Fitting a nanobody to ribosomal protein uL30

Greasy side chains gain from being buried, while charged ones pay for leaving water unless they find a partner. A binder must handle both at this site on large ribosomal subunit protein uL30 from unclassified Candidatus Heimdallarchaeota, where helices and loops set leucine, methionine and proline among lysines and arginine. All structures and binding effects here are model predictions, and experiments might disagree.

The target sequence: MSEDKVNQKAYAIIRLRGTVNRDYNLETTLKLLRLHKPNHCSIYPVNGPLEGMLRKSKDLVTWGEIDADTVEHLLKKRGELPGKQNKLTDEFVKANSEYKGIKDFAKAVASGDAKLTDIPELQPVFRLNPPKKGFKSLKYSTFQGGDLGYRGDEIKSLINRMA

The starting nanobody, numbered sequentially along its chain: QVQLQESGGGLVQAGGSLRVSCAASGRSLDYYITAWFRQAPGKEREFLAAMISPGYTEYGDSVRGRFTISRDYAKNSVDLQLDGLRPEDTAVYYCAAIEPGYPITEPENYAYWGQGTQVTVSS

Modelled complex:
Amino acid sequence: MSEDKVNQKAYAIIRLRGTVNRDYNLETTLKLLRLHKPNHCSIYPVNGPLEGMLRKSKDLVTWGEIDADTVEHLLKKRGELPGKQNKLTDEFVKANSEYKGIKDFAKAVASGDAKLTDIPELQPVFRLNPPKKGFKSLKYSTFQGGDLGYRGDEIKSLINRMA
Amino acid sequence: QVQLQESGGGLVQAGGSLRVSCAASGRSLDYYITAWFRQAPGKEREFLAAMISPGYTEYGDSVRGRFTISRDYAKNSVDLQLDGLRPEDTAVYYCAAIEPGYPITEPENYAYWGQGTQVTVSS
């Protein structure tokens, strides 16, 4: 019996603010999401518990639906293996997983069928630069004209400005 | 890697209470969603409760209002307080841990399990 994969999605989640005087509960939530420092980006399949964690941390992060092309871009540009200057390659993905290469893996990650941790040794978080042209505001949500919280498809353009 | 160890099971009278604990070693439970399941003889594992993150918990319908999941940072444990126990609560109680992004009520998604602790509720 096959599982219905319609409506499966992944969020990209970027931590935007540091932890000075932060609630311990918020720090634990960010540890769960592997978001230890500002400008770090993680990707997870979407479900109710993830949505709840994001709502609780909304003043520290931004997130939205990521597509396969953007995941592929992140993996090629920022995918890291252990060691200095050791970038992820198609050959590594093929040798260490069921995927044919980075593009194939990126499709599975974007659809919520795979996680970054499915590739052994791959760093499960992307370290991004501060965005070109900066942030609008780290005090206000995207609904209020700032950068915090849910941003939907706009996560892709933010990632492109930070990668 | 995290290793999980349950404790606190035993025999109790109907209407009574027990507290079961899930202790972790190797790595802190701060990195995982921790859940409790149980399995009675001849039945499938049943989701009881999850500590998704501090201050954010979920409960199975059969135990909502009777069981309380909590985190004990001093012991590095996730505990389940079992109140108002009934004979049908008799089961092996299991602790499990999983990373975000999987359905939390499905036992097959959990990567780490303890060995279980027996809870027996007499009439």
């Amino acid at each position: 019996m096959s599982e219905d994969k319609v409506n499966q999605k992944a969020y990209a989640i970027i931590r935007l603010r540091g932890t000075v005087n932060r609630d311990y509960n918020l720090e634990t939530t960010l540890k769960l999401l592997r978001l230890h420092k500002p400008n770090h980006c993680s990707i997870y399949p979407v479900n109710g518990p993830l949505e709840g964690m994001l709502r609780k941390s909304k003043d520290l992060v931004t997130w939205g639906e990521i597509d396969a092309d953007t995941v592929e871009h992140l993996l090629k540009k920022r995918g890291e293996l252990p060691g200095k200057q050791n970038k992820l390659t198609d050959e590594f993905v093929k040798a260490n997983s069921e995927y044919k290469g980075i593009k194939d893996f990126a499709k599975a990650v974007a659809s919520g069928d795979a996680k970054l941790t499915d590739i052994p040794e791959l760093q499960p978080v992307f370290r991004l630069n501060p965005p070109k042209k900066g942030f609008k505001s780290l005090k206000y949500s995207t609904f209020q004209g700032g950068d915090l919280g849910y941003r939907g498809d706009e996560i892709k353009s933010l990632i492109n400005r930070m990668a | 890697q995290v290793q999980l160890q349950e404790s606190g099971g035993g025999l109790v009278q109907a209407g009574g209470s027990l507290r079961v604990s899930c202790a972790a070693s190797g790595r802190s439970l701060d990195y995982y969603i921790t859940a409790w399941f149980r399995q009675a003889p001849g039945k499938e594992r049943e989701f009881l409760a999850a500590m998704i993150s501090p201050g954010y918990t979920e409960y199975g319908d059969s135990v909502r209002g009777r069981f309380t999941i909590s985190r004990d940072y001093a012991k590095n444990s996730v505990d389940l307080q079992l109140d108002g126990l009934r004979p049908e609560d008799t089961a092996v109680y299991y602790c499990a841990a999983i990373e975000p992004g999987y359905p939390i009520t499905e036992p097959e998604n959990y990567a780490y399990w303890g060995q279980g602790t027996q809870v027996t509720v007499s009439s």

Each mutant is built on the running best and compared with it.

What does aspartate do in place of Tyr31, a CDR1 residue lying against the target's Lys31 and His36? The mutant ranks better and becomes the running best. Asp31 forms a salt bridge with the lysine, while the binder's neighboring Asp30 loses its own. Added negative charge probably suits this basic patch.

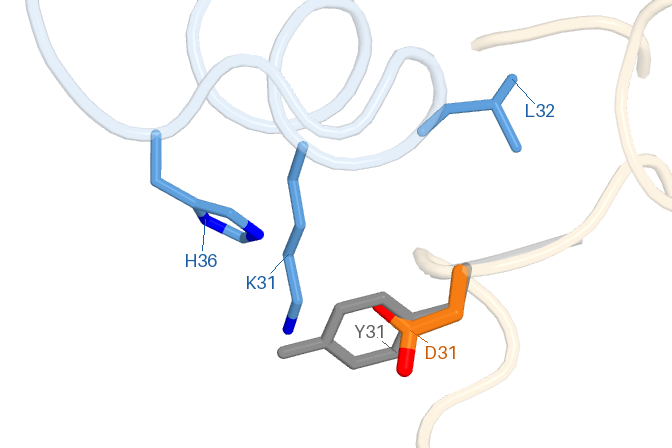
Aspartate in place of Tyr31 near target Lys31, Leu32 and His36, with the old side chain gray, the new one orange and target residues blue. Only one of the repeated predictions is pictured each time, with dashes for its possible hydrogen bonds; the text goes by what most predictions agree on, which may be fewer bonds.

How about phenylalanine in place of Ile52, which sits in CDR2 against the target's Pro49 and Met53? Predicted binding is far worse, and the model cannot place the nanobody reliably. Both residues are hydrophobic, so the trouble may be shape.

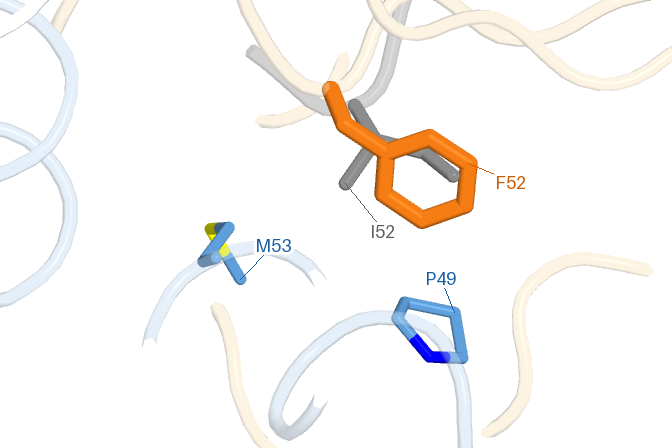
Phenylalanine in place of Ile52, overlaid on the earlier pose by target Pro49 and Met53.

What about tyrosine in place of Ile52, together with glutamine in place of Glu99? That CDR3 glutamate pairs with the target's Arg34, rests against Lys115 and hydrogen bonds to Thr117. This mutant ranks far worse, with no dependable pose. Another ring at 52 or the lost charge at 99 could be responsible.

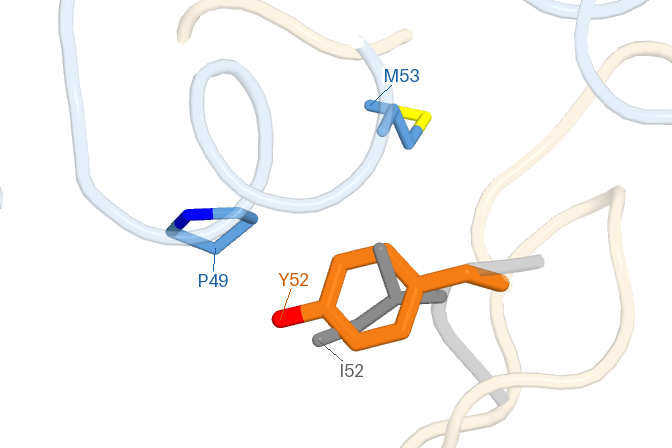
Tyrosine in place of Ile52, overlaid on the earlier pose by target Pro49 and Met53.

Is proline in place of Tyr102 a good trade? This CDR3 tyrosine leans on the target's Lys115, and its backbone hydrogen bonds to Asn47. By the model, the mutant is much less likely to bind, and its placement is uncertain. Proline restricts the backbone and has no amide hydrogen, which could disturb that bond.

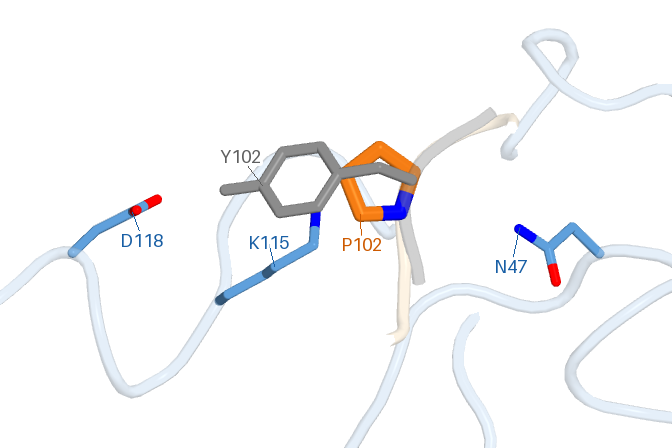
Proline in place of Tyr102, overlaid on the earlier pose by target Asn47, Lys115 and Asp118.

What happens with tyrosine in place of Glu99, the partner of the target's Arg34, Lys115 and Thr117? The mutation is expected to hurt badly, and no clear binding arrangement emerges. Tyrosine cannot make a salt bridge, so an acid probably matters beside these basic residues.

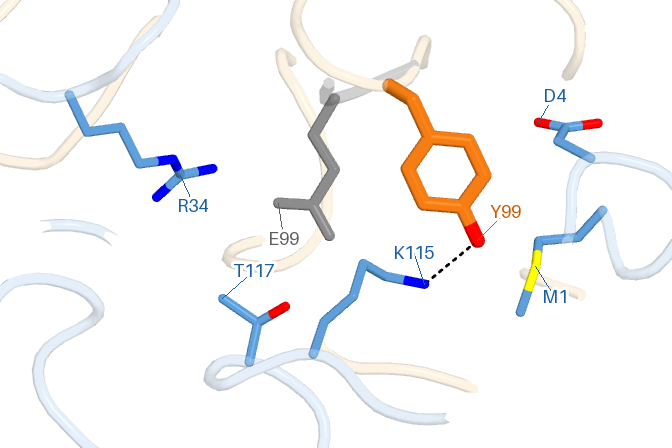
Tyrosine in place of Glu99, with target Asp4, Arg34, Lys115 and Thr117.

How do aspartate in place of Glu58 and valine in place of Pro100 fare together? Glu58, in CDR2, only grazes the target's Met1, while Pro100, in CDR3, nestles against Leu32, Leu33, Tyr44 and Met53. The pair is predicted to bind better, and both mutations carry forward. Asp58 brushes Met1 and Ser2, and Val100 keeps the proline's partners except Leu33. Valine plausibly suits this hydrophobic patch, but neither mutation is tested alone.

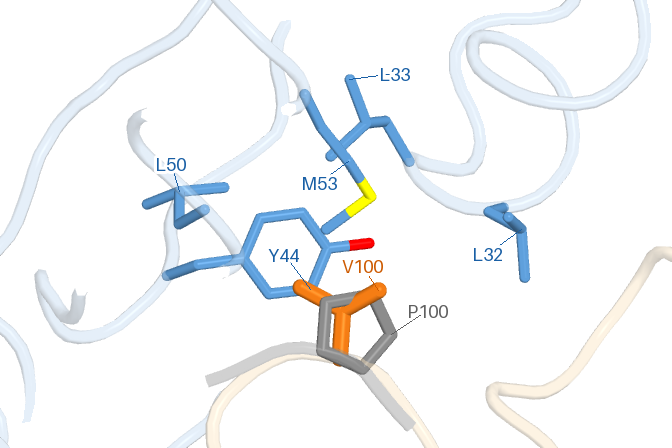
Valine in place of Pro100 among target Leu32, Leu33, Tyr44, Leu50 and Met53.

Next, what of glutamate in place of Gly101, which lightly touches the target's Val6, Pro45, Asn47 and Lys115 from CDR3? It ranks far worse and yields no trustworthy pose. The loop may need glycine's small size or flexibility, even with a lysine nearby to attract an acid.

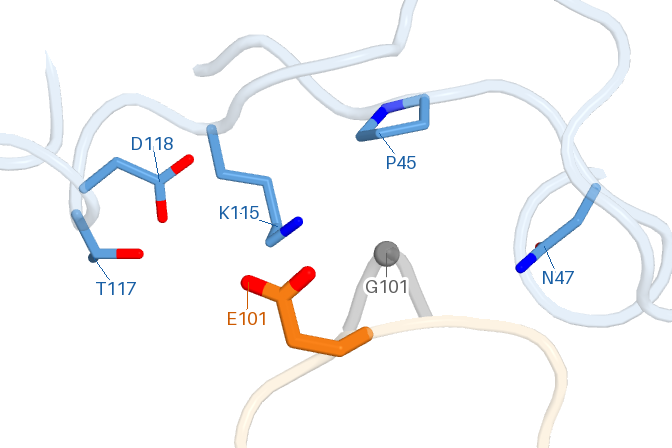
Glutamate in place of Gly101, overlaid on the earlier pose by target Pro45, Asn47, Lys115, Thr117 and Asp118.

How does asparagine do in place of Asp30? In the running best, this CDR1 aspartate hydrogen bonds to the target's Tyr24, rests on Thr28 and Lys31, and again bridges to that lysine. The mutant is predicted to bind far worse. The nanobody shifts and Asn30 finds no stable partner. Framework residue Tyr73 also leaves the target's Tyr24, and CDR3 residues Ile104 and Thr105 lose their backbone bonds to its Asp4. Asparagine is nearly aspartate's shape, so the missing charge is the likely cause.

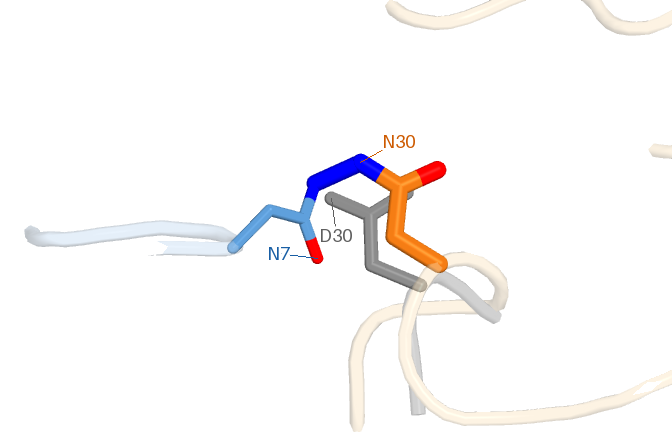
Asparagine in place of Asp30 near target Asn7, with the old binder overlaid on the new pose.

What comes of threonine in place of Pro54, the CDR2 residue that meets the target's Asn25 and Thr28? The model finds binding much less likely and settles on no firm pose. Proline's ring may hold the loop in a shape that fits this helix.

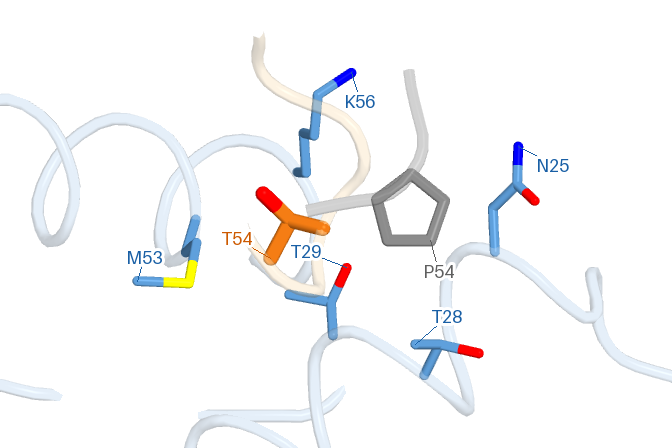
Threonine in place of Pro54, overlaid on the earlier pose by target Asn25, Thr28, Thr29, Met53 and Lys56.

And arginine in place of Asp31, which now only skims the target's Lys31 and Leu32? This mutant ranks far worse, without a reliable placement. Repulsion from the lysine is a reasonable guess, since charges act even without close contact.

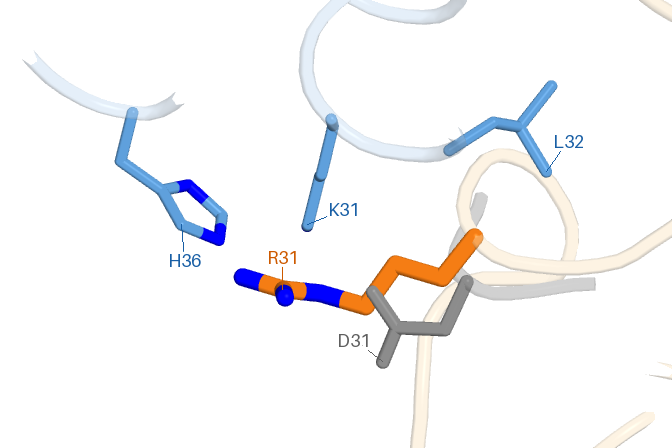
Arginine in place of Asp31, overlaid on the earlier pose by target Lys31, Leu32 and His36.

What follows from asparagine in place of Thr105, whose backbone and side chain both hydrogen bond to the target's Asp4? The change is expected to hurt greatly, leaving the pose in doubt. Asparagine can donate hydrogen bonds too, but perhaps not at the reach and angle of threonine's hydroxyl.

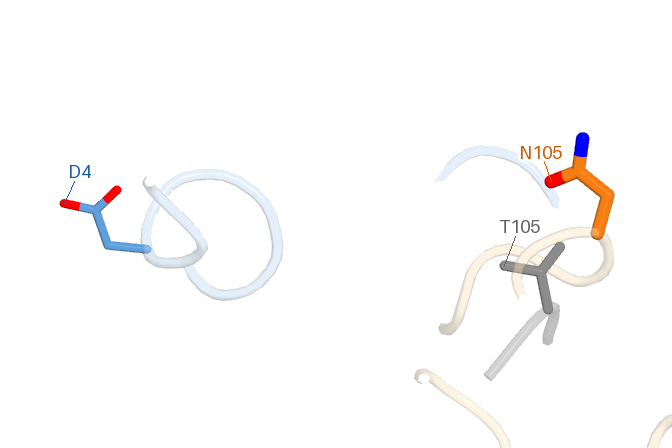
Asparagine in place of Thr105 beside target Asp4.

How about tryptophan in place of Asp31 along with lysine in place of Ile104? Asp31 sits lightly by the target's Lys31 and Leu32, while Ile104 covers Pro49 and bonds through its backbone to Asp4. The double mutant is predicted to bind far worse and has no convincing pose. It trades an acid for bulk and puts a charge on a nonpolar contact, and either could be costly.

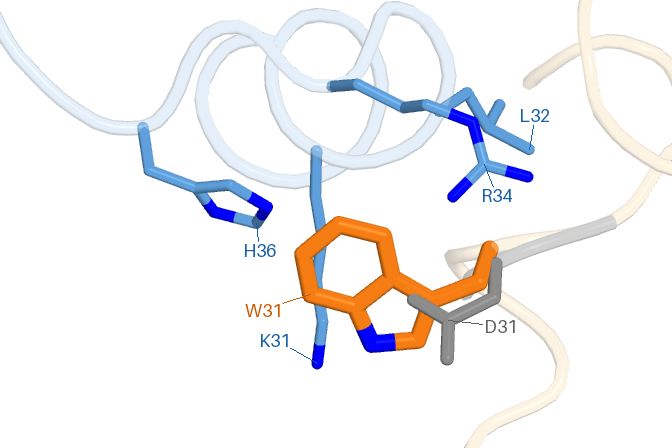
Tryptophan in place of Asp31, overlaid on the earlier pose by target Lys31, Leu32, Arg34 and His36.

Where does histidine in place of Tyr102, the residue touching the target's Asn47 and Lys115, leave the design? It ranks far worse, with an unresolved pose. Histidine could keep the same backbone bond, so the contacts do not readily explain this.

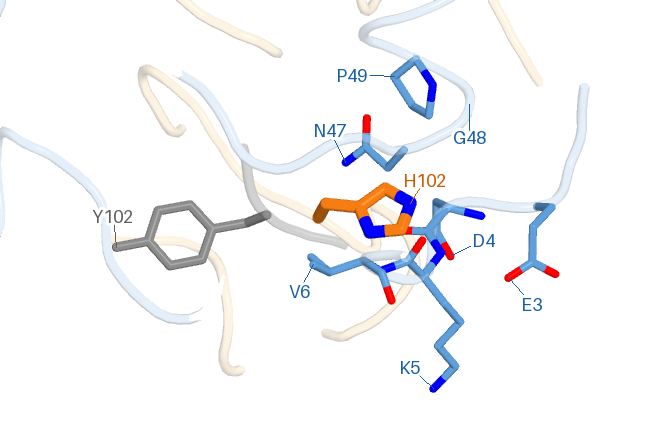
Histidine in place of Tyr102, overlaid on the earlier pose by target Asp4, Val6, Asn47 and Pro49.

What about aspartate in place of Tyr102, combined with phenylalanine in place of Tyr32, a CDR1 residue just grazing the target's Leu32? The mutant ranks about the same, so the running best stays. Phe32 keeps the light touch, while Asp102 loses the backbone bond to the target's Asn47 and gains a salt bridge with Lys115. The gain may offset the loss, and in this pairing position 102 manages without a ring.

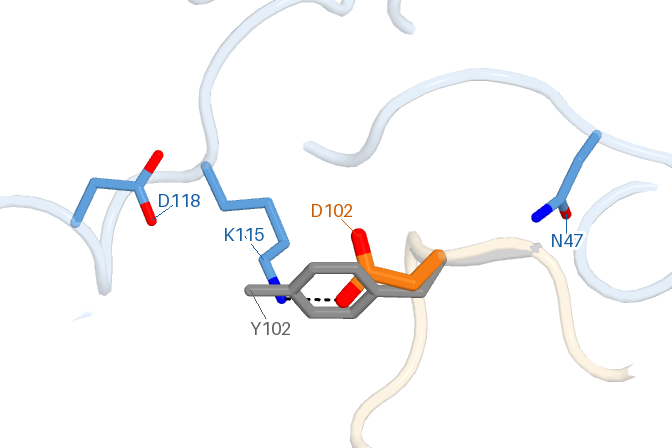
Aspartate in place of Tyr102 near target Asn47, Lys115 and Asp118.

How does proline fare in place of Ile52, against the target's Pro49 and Met53? By the model, binding is much less likely, and no pose stands out. With larger rings and now a compact one all ranking poorly, isoleucine's particular branched shape seems to matter.

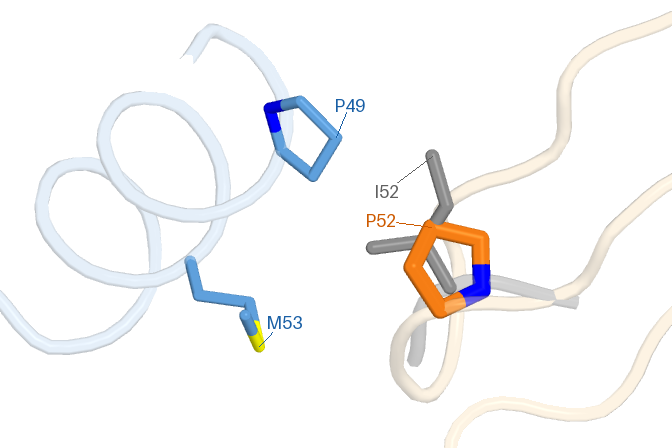
Proline in place of Ile52, overlaid on the earlier pose by target Pro49 and Met53.

What does leucine do in place of Gly55, a CDR2 residue that scarcely reaches the target's Lys56? The mutant is predicted to bind better and becomes the running best. Leu55 settles against the target's Asn25, Leu26 and Lys56, and the binder's Ser53 and Tyr73 gain hydrogen bonds to Thr29 and Thr28, respectively. Meanwhile, the binder's Asp30 loses its bond to Tyr24, and its Tyr56 lets go of Gly48 and Lys56. Covering exposed nonpolar surface probably outweighs those losses.

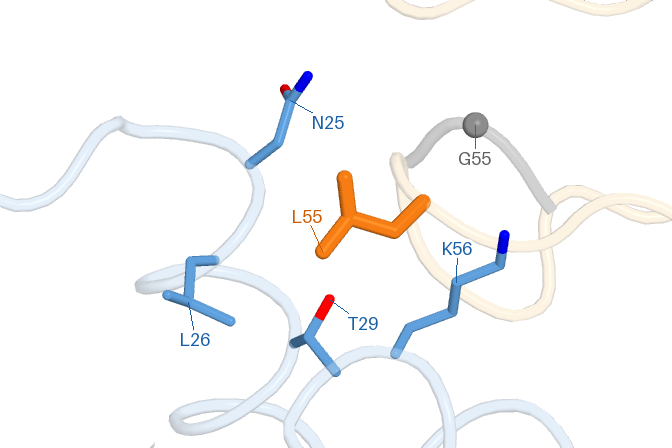
Leucine in place of Gly55 near target Asn25, Leu26, Thr29 and Lys56.

And glycine in place of Asp30, which now rests on the target's Thr28 and Lys31? It ranks far worse, with no secure pose. As with asparagine, the charge is gone, suggesting it counts even when no salt bridge is modelled.

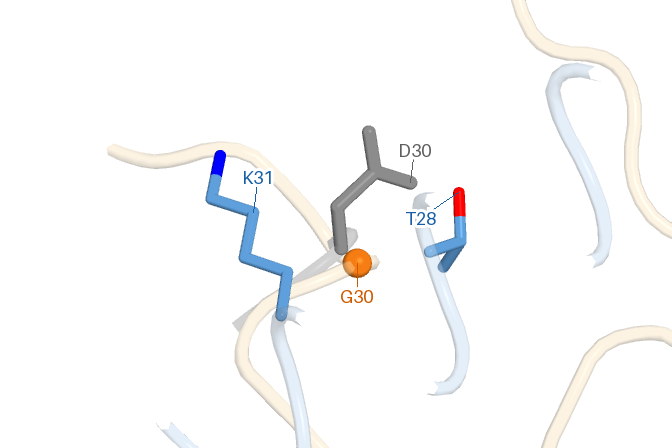
Glycine in place of Asp30, overlaid on the earlier pose by target Thr28 and Lys31.

The best design overall carries Asp31, Leu55, Asp58 and Val100. It ranks far better than the start, and its interface is predicted with confidence.

Its sequence: QVQLQESGGGLVQAGGSLRVSCAASGRSLDDYITAWFRQAPGKEREFLAAMISPLYTDYGDSVRGRFTISRDYAKNSVDLQLDGLRPEDTAVYYCAAIEVGYPITEPENYAYWGQGTQVTVSS

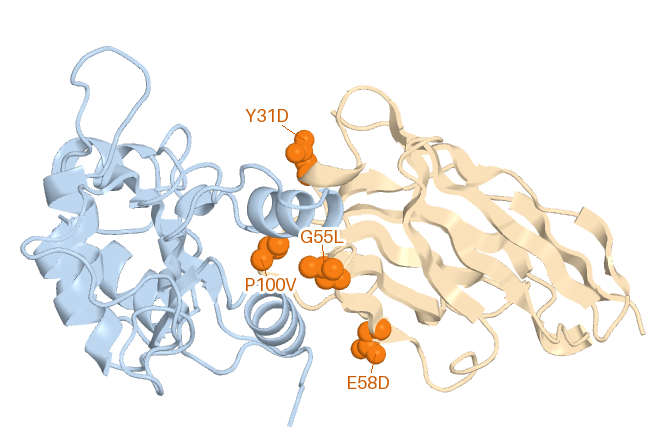
The final complex, with the target pale blue, the binder pale orange and side chains that differ from the start as orange spheres.

The predictions favor a binder with acids at 30 and 31 facing the target's Lys31, and glutamate at 99 for its Arg34. They favor aliphatic side chains on the nonpolar surface: Ile52 on the target's Pro49 and Met53, Leu55 by Leu26, Val100 on Leu32, Tyr44 and Met53, and Ile104 on Pro49. The binder's Ser53, Tyr73 and Thr105 supply hydroxyls for the target's Thr29, Thr28 and Asp4, respectively, while Tyr102 spans Asn47 and Lys115.

They argue against removing the charge at binder positions 30 or 99, or putting arginine at 31, rings at 52, proline or histidine at 102, or asparagine at 105. Pro54 and Gly101, which probably shape their loops, look best left alone.